The binder covers a largely helical surface of tRNA 2-thiouridine synthesizing protein E (dissimilatory sulfite reductase, gamma subunit) from an Alphaproteobacteria bacterium. Aromatic and charged side chains lie close together there, with a strand and loops completing the site.

Target sequence: MTFVLDGKTFETNEEGYLTDPSDWSIKIAEFMAYEDNCCLTENHWVVIHLIRDYYREHQVAQGIRLLVNQIGKNLGKDKANSRYLYRLFPEGPAKQACKYAGLPKPTGCI

Starting binder, a 113-residue nanobody: QVQLVESGGGLVQPGRSLRLSCAASGYTDDIYIMAWYRQAPGKQRELVASITDYGRTKYADSVKGRFTISRDNGKNTVYLQMNSLKPEDTAVYYCNVPARSYWGQGTQVTVSS

Modelled complex:
């Protein structure tokens, strides 16, 4: 599938994940989220930066359990829970955050 | 390091119009989405309208058809044209850049006879 932003065409898979990770930008993240009716706030960006940093170091997209732990370390215990993450990303925190971060869809078991 | 300055609020009679402006200054290179929120006394702050730099807009149901958000990207300025104002529109209106949690100081709109 494709979308156009600022006159340039970008490719995604059928679920809207970027096929070329080097295409990613802050603007593409905000565009993809806005089109999903998810307007990225500062709290969303903390999560997106955390998973991008993790992927850069480990070459693996995080599942929700590791993401909850990272949130606890960076935002405090009151946000270290799946309820907080589902409030930010109602359709699935790991999958939405990875989509907007330009990372592969998390597979759940790996 | 962005400042947002709202203007254009005031006291008006029901059925009249107001136009709000919000100018962004400072480091504005990465401002792609701008929004208007409002907060009435004793109420939670609510989204009124948002606009992208490529012209896509979204509105709260309560204002759809009466309010129009627009944007001048060259001036980093967003506008809210408010037509057919009702007493229920009385609130402080805030300009916001959601991605950075940048908020203006707000401008009061009061709709009363």
């Amino acid at each position: 599938m494709t979308f156009v932003l600022d006159g340039k065409t970008f490719e995604t898979n059928e679920e809207g994940y970027l096929t070329d990770p080097s295409d990613w930008s802050i603007k593409i993240a905000e565009f993809m989220a806005y089109e999903d009716n998810c307007c990225l706030t500062e709290n969303h960006w903390v999560v997106i930066h955390l998973i991008r940093d993790y992927y850069r170091e480990h070459q693996v997209a995080q599942g929700i359990r590791l993401l909850v732990n990272q949130i606890g370390k960076n935002l405090g215990k009151d946000k270290a829970n799946s309820r907080y993450l589902y409030r930010l990303f109602p359709e699935g925190p790991a999958k939405q955050a990875c989509k907007y971060a330009g990372l592969p869809k998390p597979t759940g078991c790996i | 390091q962005v400042q947002l300055v709202e203007s254009g609020g005031g006291l008006v009679q029901p059925g009249r119009s107001l136009r709000l402006s919000c100018a962004a200054s400072g480091y504005t290179d990465d401002i792609y989405i701008m929004a208007w929120y409002r907060q009435a006394p004793g109420k939670q702050r609510e989204l009124v309208a948002s606009i992208t730099d490529y012209g896509r807009t979204k509105y709260a149901d309560s204002v759809k058809g009466r309010f129009t958000i627009s944007r001048d990207n060259g001036k980093n300025t967003v506008y809210l044209q408010m037509n057919s104002l009702k007493p229920e529109d009385t609130a402080v209106y805030y300009c916001n850049v959601p991605a950075r949690s940048y908020w203006g100081q707000g401008t009061q709109v009061t709709v009363s006879s």

Residues are numbered sequentially along each chain, without an antibody numbering scheme. All structures and outcomes were computed, so statements about binding describe predicted interfaces that no experiment has tested. Each mutant was made from, and compared with, the working design, meaning the best one up to that point.

## Mutant 1: Y54D

The binder's Tyr54, in CDR2, rested against the target's Leu5 and Phe31 and hydrogen-bonded to Glu35. With aspartate there, the mutant came out behind in the prediction. Asp54 found no lasting partner, probably because it was too short and polar to cover that hydrophobic patch.

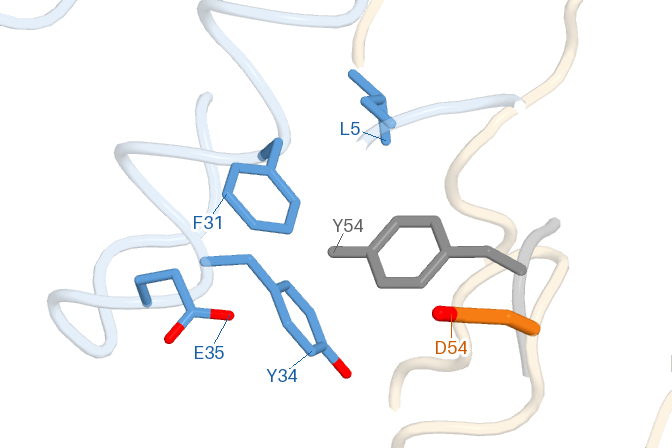
Y54D, with the old side chain in gray, the new one in orange, and target residues Leu5, Phe31, Tyr34 and Glu35 in blue. The close-ups each come from a single predicted structure, whose polar contacts are dashed; some don't hold up in repeat predictions, and the text doesn't count them.

## Mutant 2: R100H

Arg100, in the binder's CDR3, only grazed the target's Glu42. Histidine made a far poorer predicted binder, which could not be placed reliably on the target. So faint a contact does not explain the loss, though positive charge may have mattered.

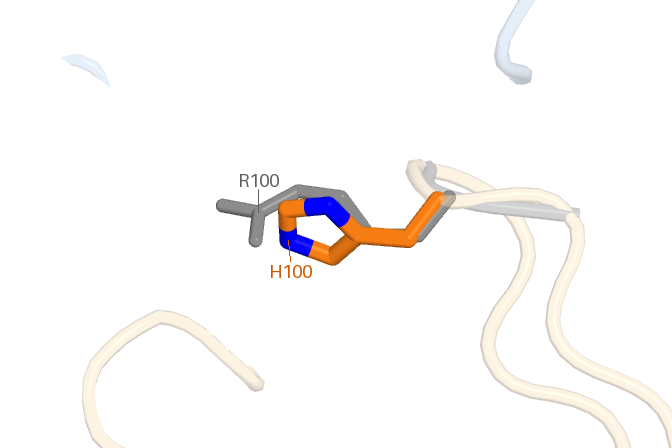
R100H overlaid on the working design's pose, with no target residue near enough to draw.

## Mutant 3: R100K

The same arginine, at the fringe of the target's Glu42, became lysine. The prediction was essentially level, and the change was not kept. Lys100 also just brushed Glu42. Unlike histidine, lysine stays charged at neutral pH, which may be why it was tolerated.

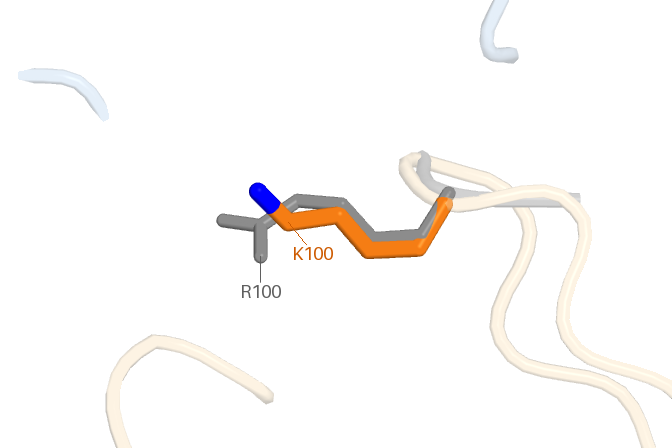
R100K, with no target residue close enough to show.

## Mutant 4: Y32R

In CDR1, the binder's Tyr32 lay against the target's Ile26 and Lys27. Arginine put the mutant far behind in the prediction, with no dependable binding position. A positive charge beside Lys27 plausibly caused repulsion.

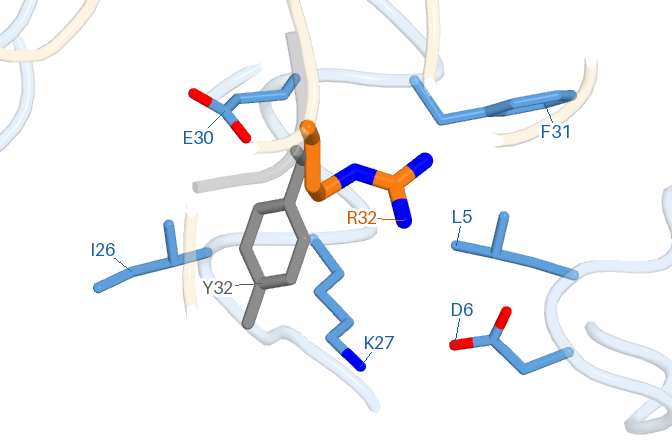
Y32R among target residues including Ile26, Lys27, Glu30 and Phe31.

## Mutant 5: A99W

Ala99 of CDR3 lightly touched the target's Glu30, Leu40, Thr41, Glu42 and Trp45. The tryptophan mutant was a much poorer predicted binder, and its placement was uncertain. The alanine probably faced a hollow too small for an indole ring.

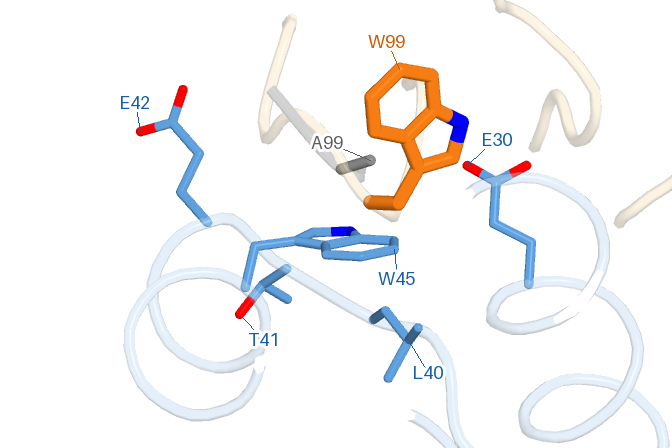
A99W with target residues Glu30, Leu40, Thr41, Glu42 and Trp45.

## Mutant 6: D53Y

The binder's Asp53, in CDR2, formed a salt bridge with the target's Lys27 while sitting near the like-charged Asp6. Tyrosine came out far behind in the prediction, and no convincing complex emerged. Losing the salt bridge may have outweighed any relief from repulsion.

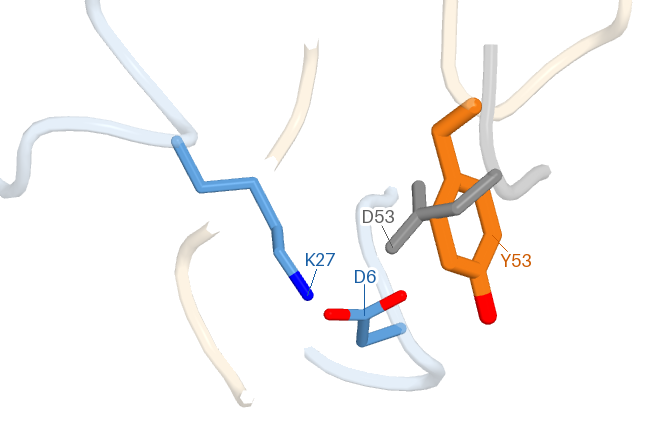
D53Y beside target residues Asp6 and Lys27.

## Mutant 7: Y32K

Lysine replaced the CDR1 tyrosine that leaned on the target's Ile26 and Lys27. The result was a far poorer predicted binder with no trustworthy pose. As with arginine, the likely trouble was a positive charge next to Lys27.

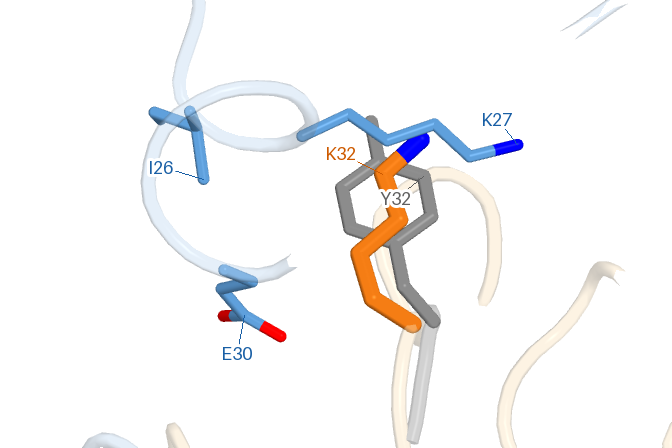
Y32K overlaid on the working design's pose, near target residues Ile26, Lys27 and Glu30.

## Mutant 8: R56Y

Arg56 of CDR2 lay along the target's Tyr34 and made a salt bridge with Glu35. With tyrosine, the mutant fell far behind in the prediction and could not be positioned with confidence. A ring could in principle still meet Tyr34, so the missing charge pair was a plausible cause.

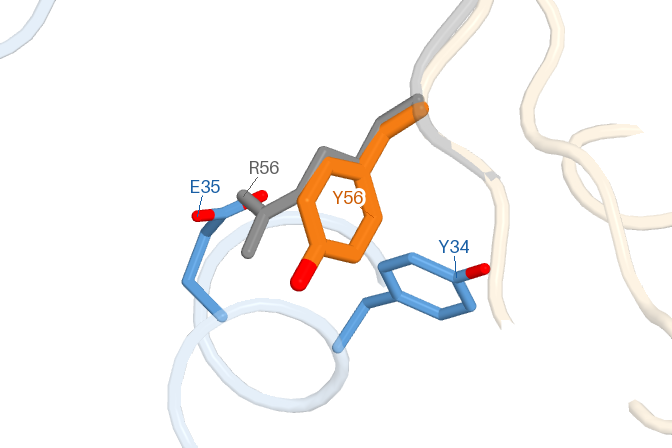
R56Y overlaid on the working design's pose, with target residues Tyr34 and Glu35.

## Mutant 9: D53A

This change removed the binder carboxylate that paired with the target's Lys27 near Asp6. Alanine gave a much poorer predicted binder, without a reliable pose. Since both a small and a large replacement had failed, lost charge seemed a likelier reason than crowding.

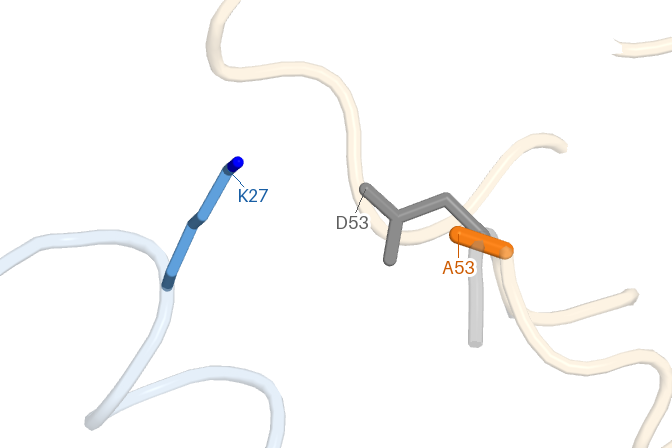
D53A beside the target's Lys27.

## Mutant 10: Y32N

The binder's Tyr32, in contact with the target's Ile26 and Lys27, became asparagine. This mutant came out behind in the prediction, though less severely than those with a positive charge here. Asn32 touched Lys27 and hydrogen-bonded to the target's Glu30, but the binder's Ile33 and Pro98 left the target's Cys39, and Tyr54 lost its bond to Glu35. The new contacts apparently did not repay those losses.

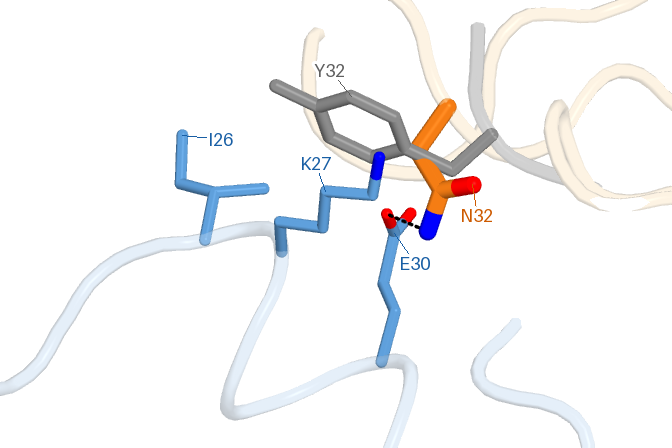
Y32N with target residues Ile26, Lys27 and Glu30.

## Mutant 11: Y54N

Asparagine took the place of the CDR2 tyrosine that met the target's Leu5, Phe31 and Glu35. It made a poorer predicted binder. The nanobody shifted, and Asn54 held no stable contact. Because a neutral residue also fell short, charge alone probably did not explain the aspartate result.

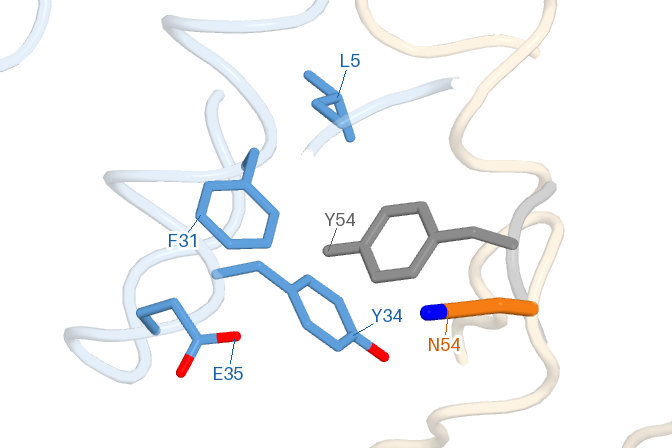
Y54N with target residues Leu5, Phe31, Tyr34 and Glu35.

## Mutant 12: Y54G

Glycine removed the same side chain from the target's Leu5, Phe31 and Glu35 altogether. The prediction placed this mutant behind the working design. Gly54 made no persistent contact, and in a shifted pose the binder's Tyr32 reached Leu5 and Phe31 while leaving Ile26. That ring seemed an inadequate substitute for one at position 54.

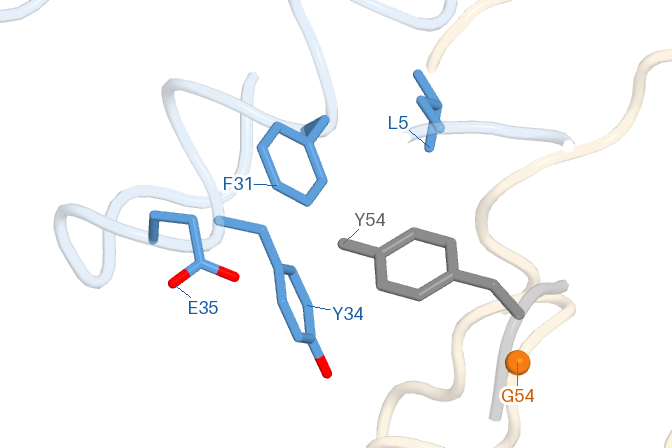
Y54G with target residues Leu5, Phe31, Tyr34 and Glu35.

## Mutant 13: A99Y

The binder's Ala99, which skimmed the target's Glu30, Leu40 to Glu42, and Trp45, became tyrosine. A far poorer predicted binder resulted, with no well-defined placement. Together with the tryptophan mutant, this suggested too little room for a large ring.

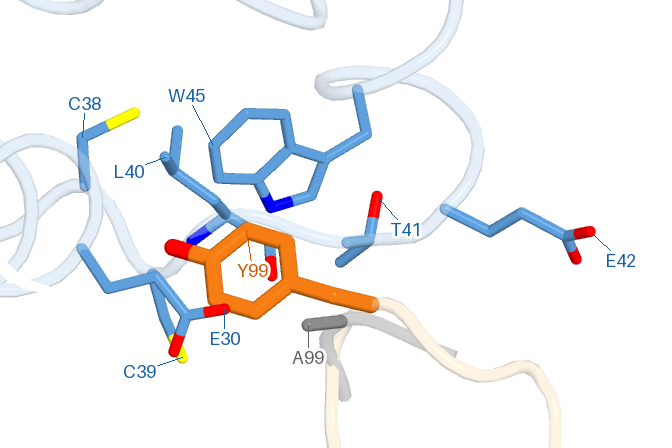
A99Y overlaid on the working design's pose, near target residues Glu30, Cys38 to Glu42, and Trp45.

## Mutant 14: K58N

Lys58 of CDR2 pressed against the target's Tyr34 and hydrogen-bonded to its backbone and to Asn37. Asparagine came out far behind in the prediction, leaving the pose in doubt. The short, neutral amide probably could not reach those partners.

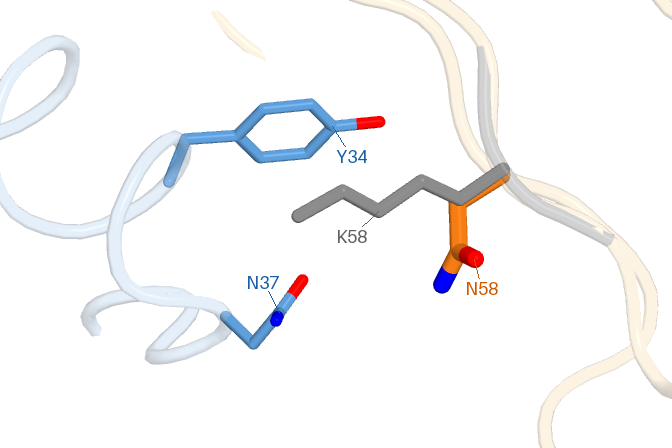
K58N overlaid on the working design's pose, with target residues Tyr34 and Asn37.

## Mutant 15: Y32G

The working design was still the starting nanobody, whose Tyr32 sat on the target's Ile26 and Lys27. With glycine, the mutant came out ahead in the prediction and became the working design.

Gly32 only brushed the target's Ile26 and Glu30, but the pose shifted. The binder's Asp30 settled against Ser25 and Ile26 and hydrogen-bonded to the Ile26 backbone. Meanwhile, the binder's Ile33 lost contact with Tyr34 and Cys39, and its Ser50 lost a hydrogen bond to Tyr34. Glycine's small size and flexibility may have let CDR1 approach the target in a way the other residues tried here did not.

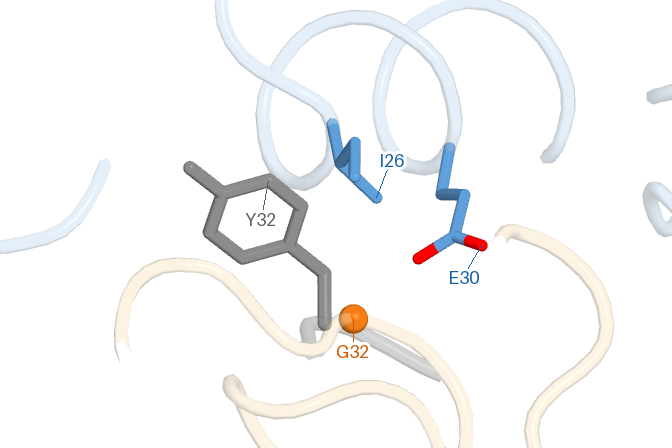
Y32G, with the previous binder overlaid on the new pose, near target residues Ile26 and Glu30.

## Mutant 16: Y54N

In the working design, now carrying Y32G, Tyr54 still touched the target's Leu5 and Phe31 but no longer bonded to Glu35. Asparagine made this a much poorer predicted binder. Asn54 scarcely reached Leu5, and a regained salt bridge between the binder's Asp53 and the target's Lys27 did not compensate. Hydrophobic cover appeared to matter in this pose too.

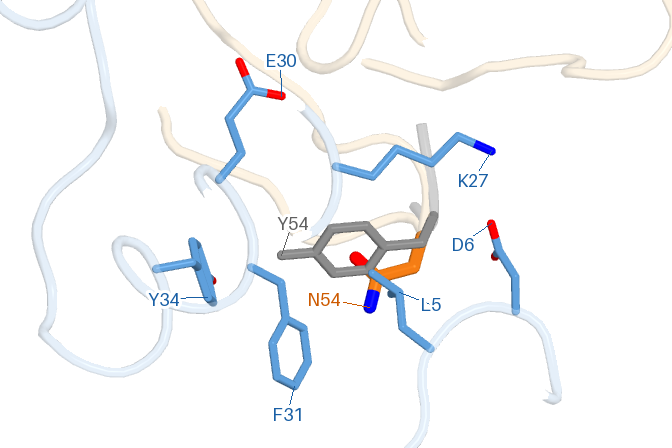
Y54N among target residues including Leu5, Lys27, Phe31 and Tyr34.

## Mutant 17: Y54F

This change removed just the hydroxyl from the binder's Tyr54, which lay on the target's Leu5 and Phe31. The mutant was a better predicted binder and was kept. Phe54 retained those contacts and added the target's Glu30 and Tyr34, while the binder's Arg56 gained a hydrogen bond to Tyr34. Without a hydroxyl that lacked a target partner, the ring could probably fit more snugly.

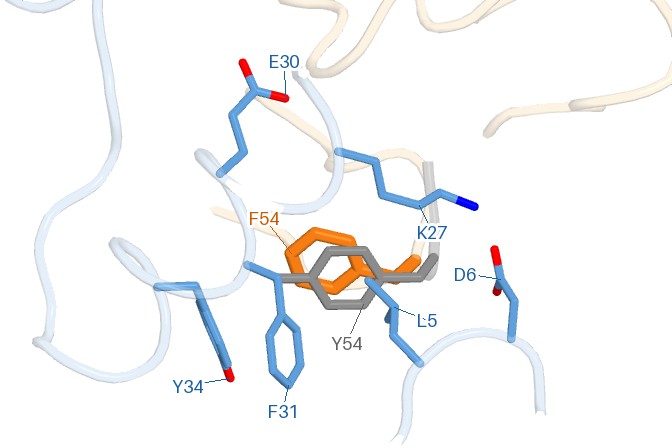
Y54F among target residues including Leu5, Glu30, Phe31 and Tyr34.

## What the target wants from a binder

The best design overall carried Y32G/Y54F. It came out far ahead of the start in the prediction, with a confidently modelled interface.

Final sequence: QVQLVESGGGLVQPGRSLRLSCAASGYTDDIGIMAWYRQAPGKQRELVASITDFGRTKYADSVKGRFTISRDNGKNTVYLQMNSLKPEDTAVYYCNVPARSYWGQGTQVTVSS

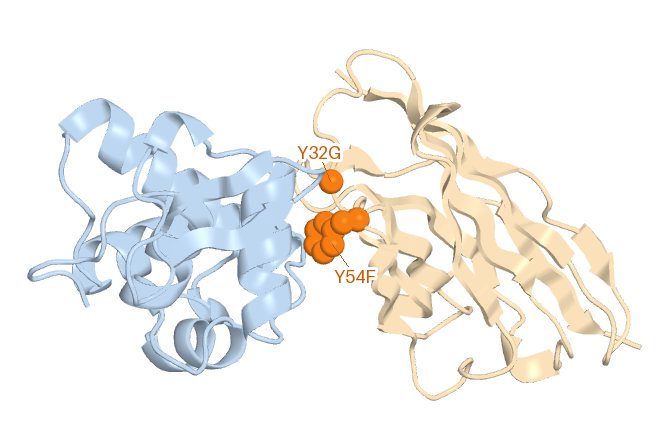
The final complex, with the target pale blue, the binder pale orange and the Y32G/Y54F changes as orange spheres.

The predictions favored an aromatic ring at binder position 54, with phenylalanine the best tried, against the target's Leu5, Glu30, Phe31 and Tyr34. In CDR1 they favored glycine at 32, with Asp30 bonding to the backbone of the target's Ile26 and Lys27, and Ile33 meeting Glu30. In CDR3, the small Ala99 fitted against the target's Ile26 and Trp45 and made a backbone hydrogen bond to His49. The binder's Pro98 touched Thr41, and its Ser101 and framework Trp103 bonded to Glu42, though these positions were never varied.

The predictions also favored keeping the binder's Asp53, Arg56 and Lys58, which ended up against the target's Lys27, Tyr34 and Cys39 respectively, along with arginine or lysine at 100. These preferences, like that at 99, were tested only before Y32G shifted the pose. The changes to avoid, as modelled, were positive charge or asparagine at 32, short polar residues or glycine at 54, large rings at 99, and loss of charge at 53, 56, 58 or 100.